Side-chain substitutions in a nanobody against a nucleotidyl transferase domain

The target was a polymerase nucleotidyl transferase domain-containing protein from Nitrospirota: MEVKKTIDIQKLIKICRRHKINFLAIFGSYARGDYSEKSDLDLLIRFSEEVDDEITLLDFVGIEQELSEELQVKVDLLTEDSISPYIKKYIMDDLKVIYNEG

The starting binder was a nanobody (VHH): QVQLVESGGGLVQPGGSLRLSCAASGINARILTMGWYRQAPGKQRELVARSMDSGSTNYADSVKGRFTISRDNDKSTVYLQMNSLKPEDTAVYYCNILYIDYRTGLLELSWGQGTQVTVSS

This is the structural model for those sequences.
Amino acid sequence: MEVKKTIDIQKLIKICRRHKINFLAIFGSYARGDYSEKSDLDLLIRFSEEVDDEITLLDFVGIEQELSEELQVKVDLLTEDSISPYIKKYIMDDLKVIYNEG
Amino acid sequence: QVQLVESGGGLVQPGGSLRLSCAASGINARILTMGWYRQAPGKQRELVARSMDSGSTNYADSVKGRFTISRDNDKSTVYLQMNSLKPEDTAVYYCNILYIDYRTGLLELSWGQGTQVTVSS
């Protein structure tokens, strides 16, 4: 069965900006166009320096859950500084930057 | 609304060549990725070749060295040059396009209807 799932990019941007995310990109299957109905939406983000030291694990999980609920897809949220050097090139090859304000 | 038109399929002998075309029309969108997939009877649809807006390309191992994907961004068209064709390449070939529609803001994936490629002696 052909997958016809869409992602509301405007809503994604709005939520991310409310949480002071100044860099947002998509990678993985949604960036490559080979996703299925079970695929996660993989996002790479960076928080503004203003709030970066204040973000807790609970805050981070809360943002991930909000995005998942509002976009109706399981969101997998990664920060730029959490990627291992070994996979960074592969993520960057797929990367589709939505916005970058930093 | 994006519409995809595939062409160039047909019947060819082993060792022959075909060039598939997929033209996208009605685009008012940021195109992220264009690709070719194939599905043989009784098998799952599989990636053949992918062209990303970064310039990166990906190929299935079974077609490396024989198939070449290319794209014409001005015409929103993707091509698949298929050389040294084998009976195992027989399948319906589909193009797809991943894009963000400027009007709706939605990330969408559209598929063509497919074109038959048959490699038989």

Residues are numbered sequentially along each chain, without an antibody numbering scheme. All structures and outcomes described here were computed rather than measured, and the outcomes reflect the modelled interface.

The site combined the target's N-terminal stretch (Glu2 to Gln10), a helix and loop (Tyr30 to Tyr35), and a helix and strand near its C-terminus (Asp93 to Ile98). The binder's CDR3 lay along the first segment, making backbone hydrogen bonds to target Ile7 and Ile9, and also covered part of the second. CDR1 and CDR2 met the second and third segments, with salt bridges from binder Arg50 to target Asp34 and from binder Asp53 to target Lys96. Each step modified the working design, meaning the best sequence so far, and was compared with it.

Step 1. The CDR3 substitutions p.Leu106Phe and p.Leu109Met gave a large predicted loss. Binder Leu106 had rested against target Asp8, and Leu109 against target Gly33 and Tyr35. The variant could not be placed reliably on the target, so its contacts were unknown. Both replacements were hydrophobic, which suggested that shape mattered at one position or both. The starting sequence remained the working design.

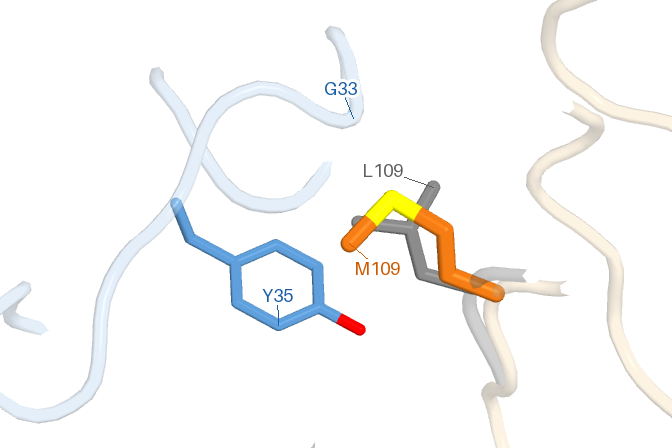
Substitution p.Leu109Met beside target Gly33 and Tyr35, with the old side chain in gray, the new one in orange and target residues in blue. The close-ups each come from a single predicted structure, whose polar contacts are dashed; some don't hold up in repeat predictions, and the text doesn't count them.

Step 2. Made alone, p.Leu109Ile also brought a large predicted loss and was discarded. No dependable binding pose emerged. Isoleucine has the same volume as leucine but branches closer to the backbone, so the surface formed by target Gly33 and Tyr35 probably required a particular shape as well as a nonpolar partner.

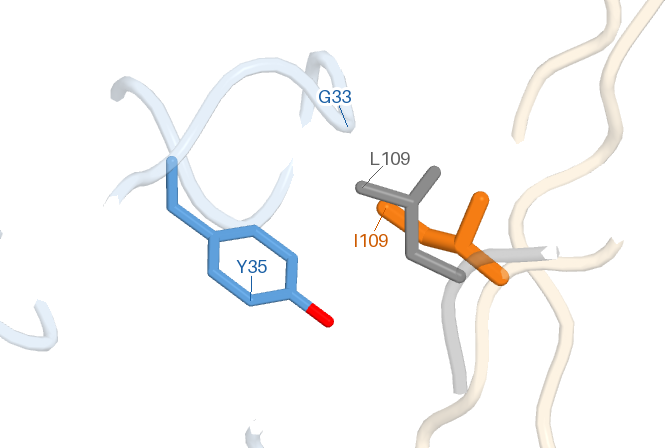
Substitution p.Leu109Ile beside target Gly33 and Tyr35.

Step 3. In CDR1, p.Arg30Ala with p.Thr33Val produced a predicted loss. Alanine could not replace the hydrogen bond from binder Arg30 to the backbone of target Val97. Valine still lay against target Arg32 but lacked the hydroxyl that had bonded to the backbone of target Ala31. Binder Leu32 also lost its backbone hydrogen bond to target Lys96, and binder Asp53 its packing there. New contacts from binder Arg45 and Leu106, to target Glu2 and Thr6 respectively, apparently did not compensate. Neither substitution was retained.

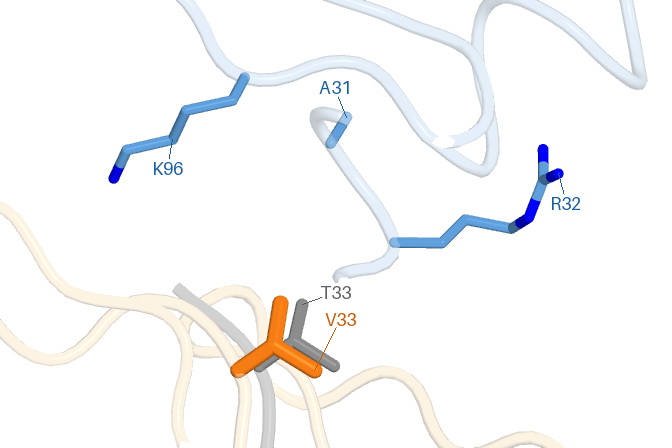
Substitution p.Thr33Val with target Ala31, Arg32 and Lys96.

Step 4. Pairing p.Thr33Val with p.Ser56Arg in CDR2 yielded a predicted gain. Binder Ser56 had made no lasting contact, whereas arginine reached target Asp93, packing against it and forming a salt bridge despite the like charge of target Lys89 nearby. Val33 again kept the contact with target Arg32 without the hydrogen bond, and binder Asp53 ceased to pack against target Lys96. Since valine was tolerated here, removal of Arg30 became the likelier cause of the previous loss. Both substitutions entered the working design.

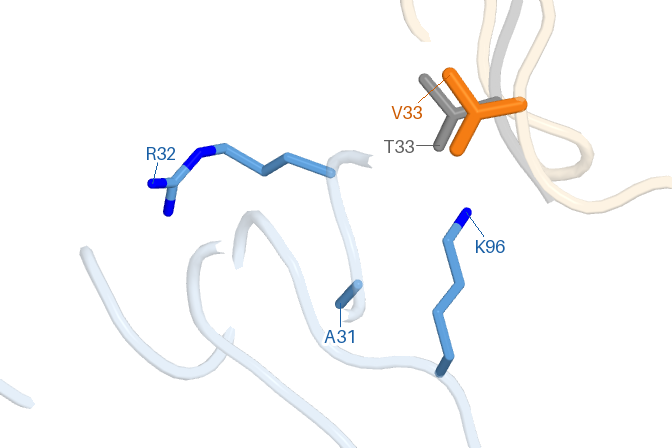
Substitution p.Thr33Val shown against target Ala31, Arg32 and Lys96.

Step 5. A large predicted loss followed p.Leu32Tyr in CDR1, and leucine stayed. The backbone of binder Leu32 had been hydrogen-bonded to target Lys96, but the variant had no trustworthy pose. Tyrosine offers the same backbone groups, so its bulky ring was the probable obstacle.

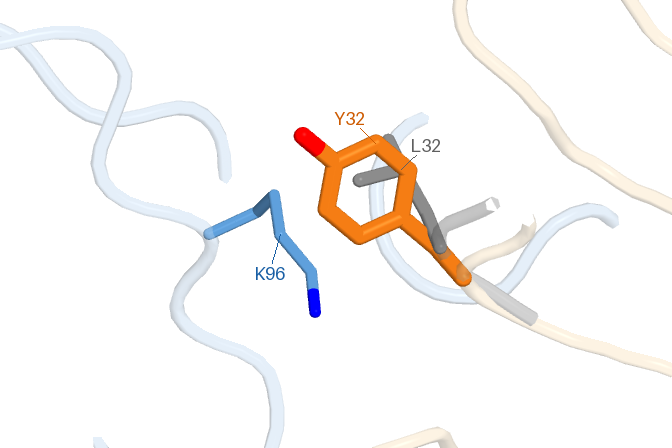
Substitution p.Leu32Tyr beside target Lys96.

Step 6. The CDR3 pair p.Gly105Asp and p.Leu106Asp was rejected with a large predicted loss. Binder Gly105 had paired its backbone with target Ile9, while Leu106 lay against target Asp8. Placing adjacent carboxylates beside that aspartate may have caused repulsion, although the modelled complex was too uncertain to confirm this.

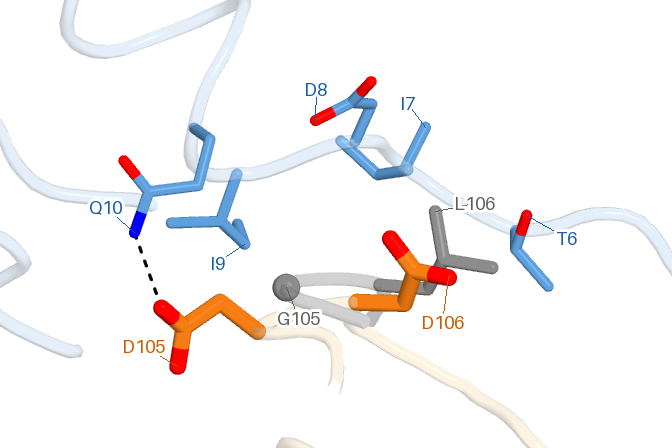
Substitutions p.Gly105Asp and p.Leu106Asp along target Thr6 to Gln10.

Step 7. Combining p.Arg50Lys in CDR2 with p.Leu109Met led to a large predicted loss, and both were dropped. Binder Arg50 had packed against the like-charged target Arg32 and formed a salt bridge with target Asp34. Lysine keeps the charge but lacks the flat guanidinium group suited to such a setting. With no reliable pose, and the sensitive position 109 also altered, the effect of lysine remained unresolved.

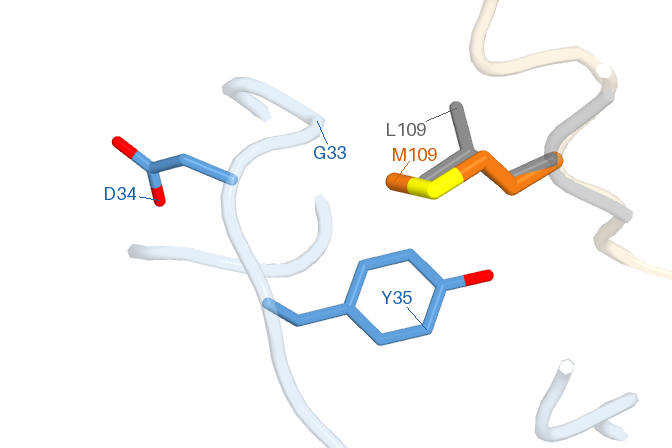
Substitution p.Leu109Met with target Gly33, Asp34 and Tyr35.

Step 8. For p.Ile100Phe with p.Gly105Phe, both in CDR3, the result was a large predicted loss. Binder Phe100 still touched target Ile9, and Phe105 kept the backbone bond to that residue while adding contact with target Gln10. Binder Arg45 and Trp111 also engaged target Glu2. However, the hydrogen bonds from binder Arg30 and Leu32 to target Val97 and Lys96 disappeared, as did the packing of binder Leu107 against target Ile7. The added bulk may have shifted the binder at the expense of these contacts. The working design was unchanged.

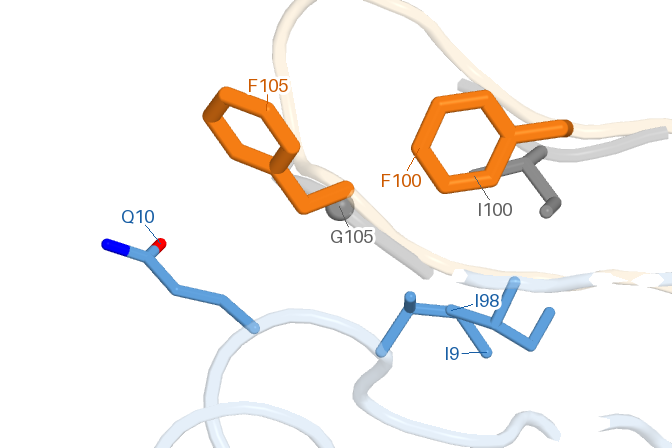
Substitutions p.Gly105Phe and p.Ile100Phe near target Ile9, Gln10 and Ile98.

Step 9. Together, p.Leu98Thr and p.Leu106Met in CDR3 caused a large predicted loss and were set aside. Binder Leu98 had covered target Ala31 and Gly33, and Leu106 had contacted target Asp8. The shorter, more polar threonine might have covered its small partners poorly, but the variant found no convincing pose and the two effects could not be separated.

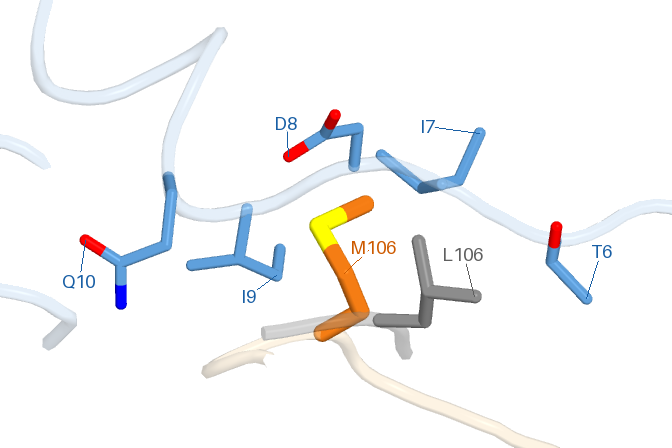
Substitution p.Leu106Met, overlaid on the earlier design's pose, along target Thr6 to Gln10.

Step 10. Substitutions p.Arg56Val and p.Gly105Gln gave a predicted gain, and both were carried forward. Valine only grazed target Asp93, giving up the salt bridge but also removing a positive charge from the vicinity of target Lys89. Binder Gln105 preserved the backbone hydrogen bond to target Ile9. These contacts did not clearly explain the gain, though they indicated that neither the salt bridge at position 56 nor glycine at 105 was essential.

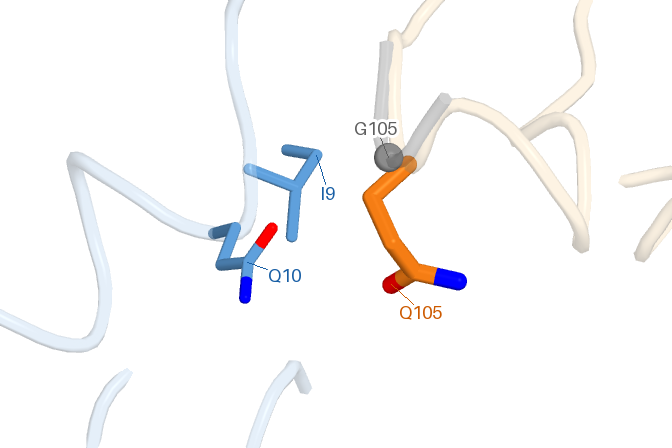
Substitution p.Gly105Gln beside target Ile9 and Gln10.

Step 11. Introducing p.Asp53Trp in CDR2 with p.Leu109Asn resulted in a large predicted loss. The first removed the carboxylate that had paired with target Lys96, and the second put a polar amide where leucine had covered target Gly33 and Tyr35. Either could have accounted for the lack of a dependable pose, and neither was kept.

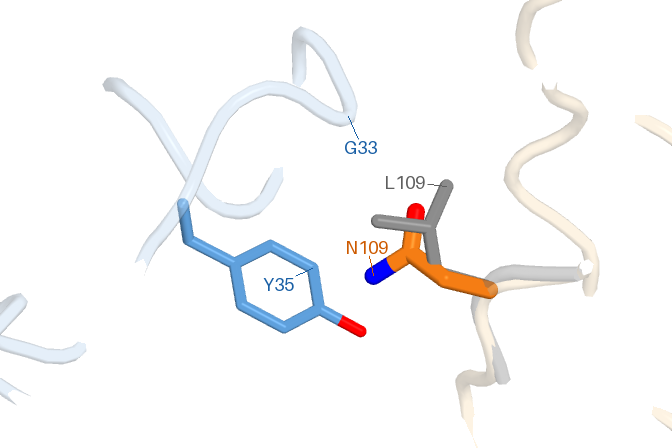
Substitution p.Leu109Asn, overlaid on the earlier design's pose, beside target Gly33 and Tyr35.

Step 12. The single CDR3 substitution p.Glu108His registered a predicted loss. In the working design, binder Glu108 packed against target Thr6 and formed a salt bridge with target Lys4. Histidine kept the packing but not the bridge, although that alone did not establish the cause of the loss. Glutamate was retained.

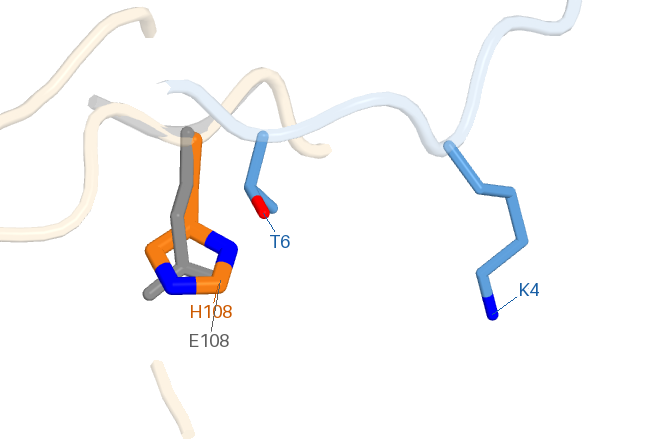
Substitution p.Glu108His with target Lys4 and Thr6.

Step 13. With p.Leu32Phe and p.Leu98Glu came a large predicted loss, and the pair was discarded. No reliable complex was obtained. Phenylalanine again put a ring where binder Leu32 had packed against and bonded to target Lys96. Glutamate brought a charge to target Ala31 and Gly33, which offered no countercharge. Both were plausible liabilities.

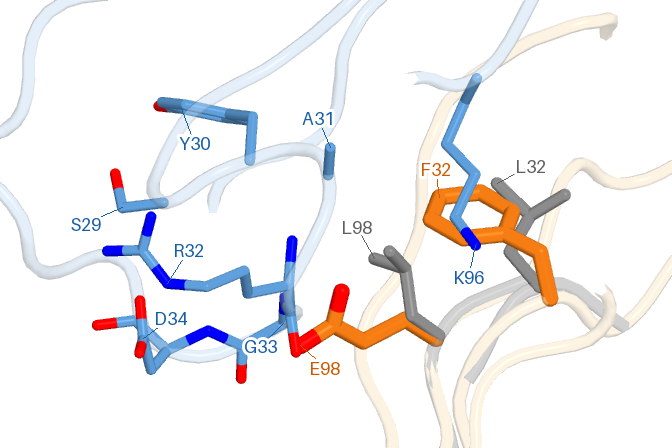
Substitutions p.Leu98Glu and p.Leu32Phe, overlaid on the earlier design's pose, with target Ser29 to Asp34 and Lys96.

Step 14. Substitution p.Glu108Arg left the prediction essentially unchanged and was not adopted. Arginine maintained the contact with target Thr6 without the salt bridge to target Lys4, and binder Leu32 lost its packing against target Lys96. Because charge reversal was tolerated, the missing bridge was an insufficient explanation for step 12. A long, flexible side chain may simply have suited this position better than a ring.

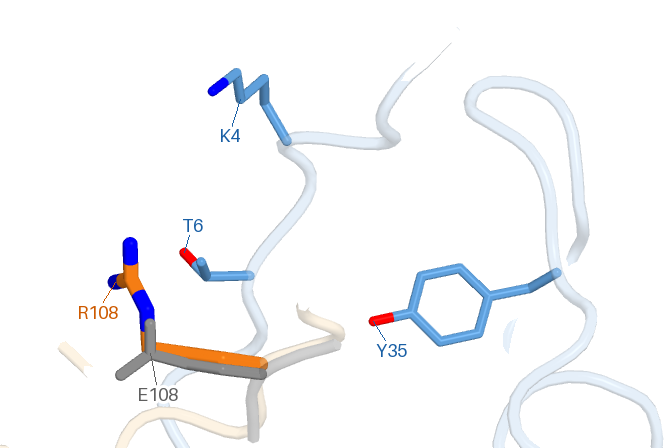
Substitution p.Glu108Arg with target Lys4, Thr6 and Tyr35.

Step 15. The combination of p.Arg50His and p.Leu107Asp incurred a large predicted loss and went no further. Binder Arg50 had bonded to the backbone of target Arg32 and bridged to target Asp34, roles for which histidine is short and mostly uncharged. In CDR3, Leu107 had paired its backbone with target Ile7 and packed against target Ile7 and Ile9, an unpromising setting for a carboxylate. The variant's pose was too uncertain to apportion the loss.

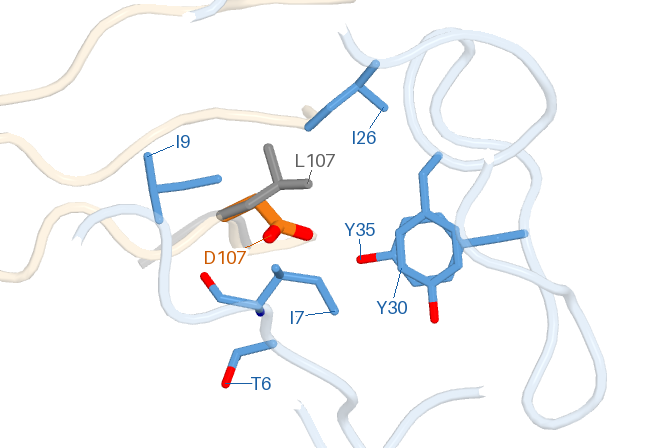
Substitution p.Leu107Asp, overlaid on the earlier design's pose, among target Thr6, Ile7, Ile9, Ile26, Tyr30 and Tyr35.

Step 16. A large predicted loss attended p.Asp53Tyr with p.Leu106Ile, so the working design stood. Tyrosine replaced the acidic partner of target Lys96 with a large ring, while isoleucine altered the branching of the side chain against target Asp8. The variant could not be positioned with confidence, and either change might have been responsible.

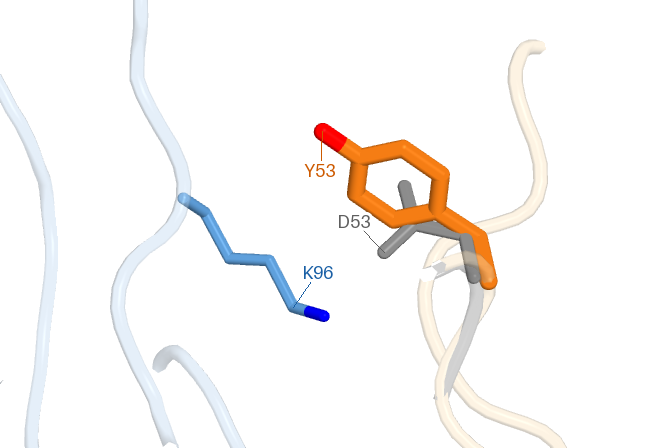
Substitution p.Asp53Tyr, overlaid on the earlier design's pose, beside target Lys96.

Step 17. On its own, p.Met52His in CDR2 produced a predicted gain and joined the working design. Binder Met52 had packed against target Arg32 and Asp94, whereas histidine formed a hydrogen bond to target Lys96. Binder Val56 settled against target Asp93, and binder Asp53 gave up its salt bridge to Lys96. A compact side chain capable of hydrogen bonding apparently suited this charged patch better than methionine.

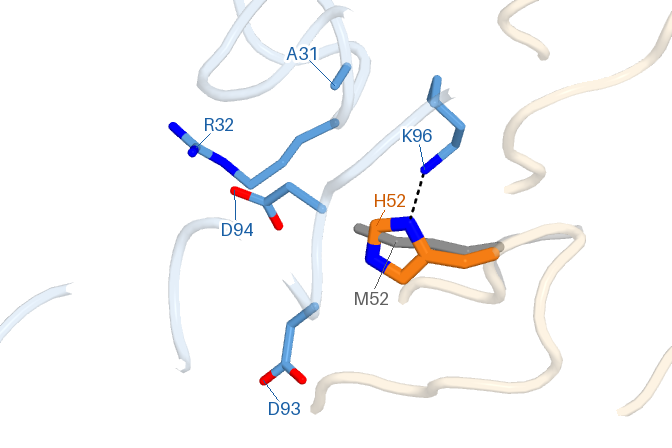
Substitution p.Met52His with target Ala31, Arg32, Asp93, Asp94 and Lys96.

Step 18. Substitution p.Leu98Lys gave a large predicted loss and was rejected. No credible pose remained once lysine replaced the leucine covering target Ala31 and Gly33. Together with the threonine and glutamate variants, this isolated change suggested that the position needed a nonpolar side chain.

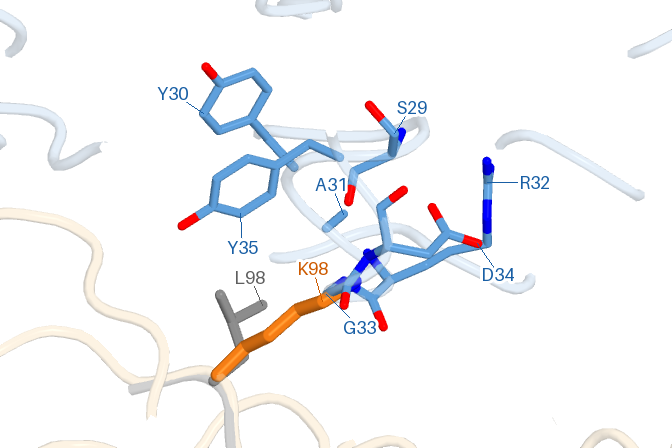
Substitution p.Leu98Lys, overlaid on the earlier design's pose, with target Ser29 to Tyr35.

The best design was that of step 17, carrying p.Thr33Val, p.Met52His, p.Ser56Val and p.Gly105Gln relative to the start. It showed a large predicted gain over the starting nanobody, with a confidently modelled interface.

Its sequence was: QVQLVESGGGLVQPGGSLRLSCAASGINARILVMGWYRQAPGKQRELVARSHDSGVTNYADSVKGRFTISRDNDKSTVYLQMNSLKPEDTAVYYCNILYIDYRTQLLELSWGQGTQVTVSS

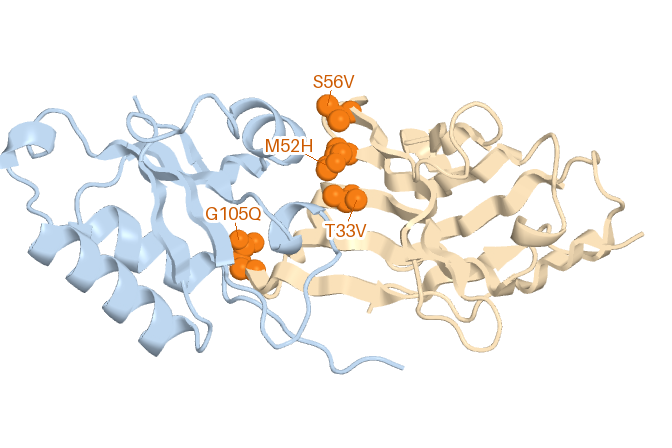
The final complex, with the target in pale blue, the binder in pale orange and side chains that differ from the start as orange spheres.

The predictions favored a binder that preserved the nonpolar face of CDR3: Leu98 over target Ala31 and Gly33, Leu109 against target Gly33 and Tyr35, and Leu107 against target Ile7, Ile9 and Tyr30. Binder Ile100 and Leu106 flanked this face, contacting target Ile9 and Asp8, while the backbone at positions 105 and 107 paired with the target's N-terminal stretch. Single substitutions supported the preference for leucine at 98 and 109, whereas positions 100, 106 and 107 were altered only in pairs.

Around this face, the favored design kept binder Arg30 for the backbone of target Val97, Arg50 for target Arg32 and Asp34, and Leu32, Asp53 and a hydrogen-bonding His52 for target Lys96. Binder positions 33, 56, 105 and 108 allowed more variation, with valine at the first two, glutamine at 105, and glutamate or arginine at 108. The predictions weighed against aromatic bulk at 32, charge at 98, histidine at 108 and even isoleucine at 109. On the weaker evidence of paired substitutions, they also disfavored large rings at 53, 100 and 105, and carboxylates at 105 to 107.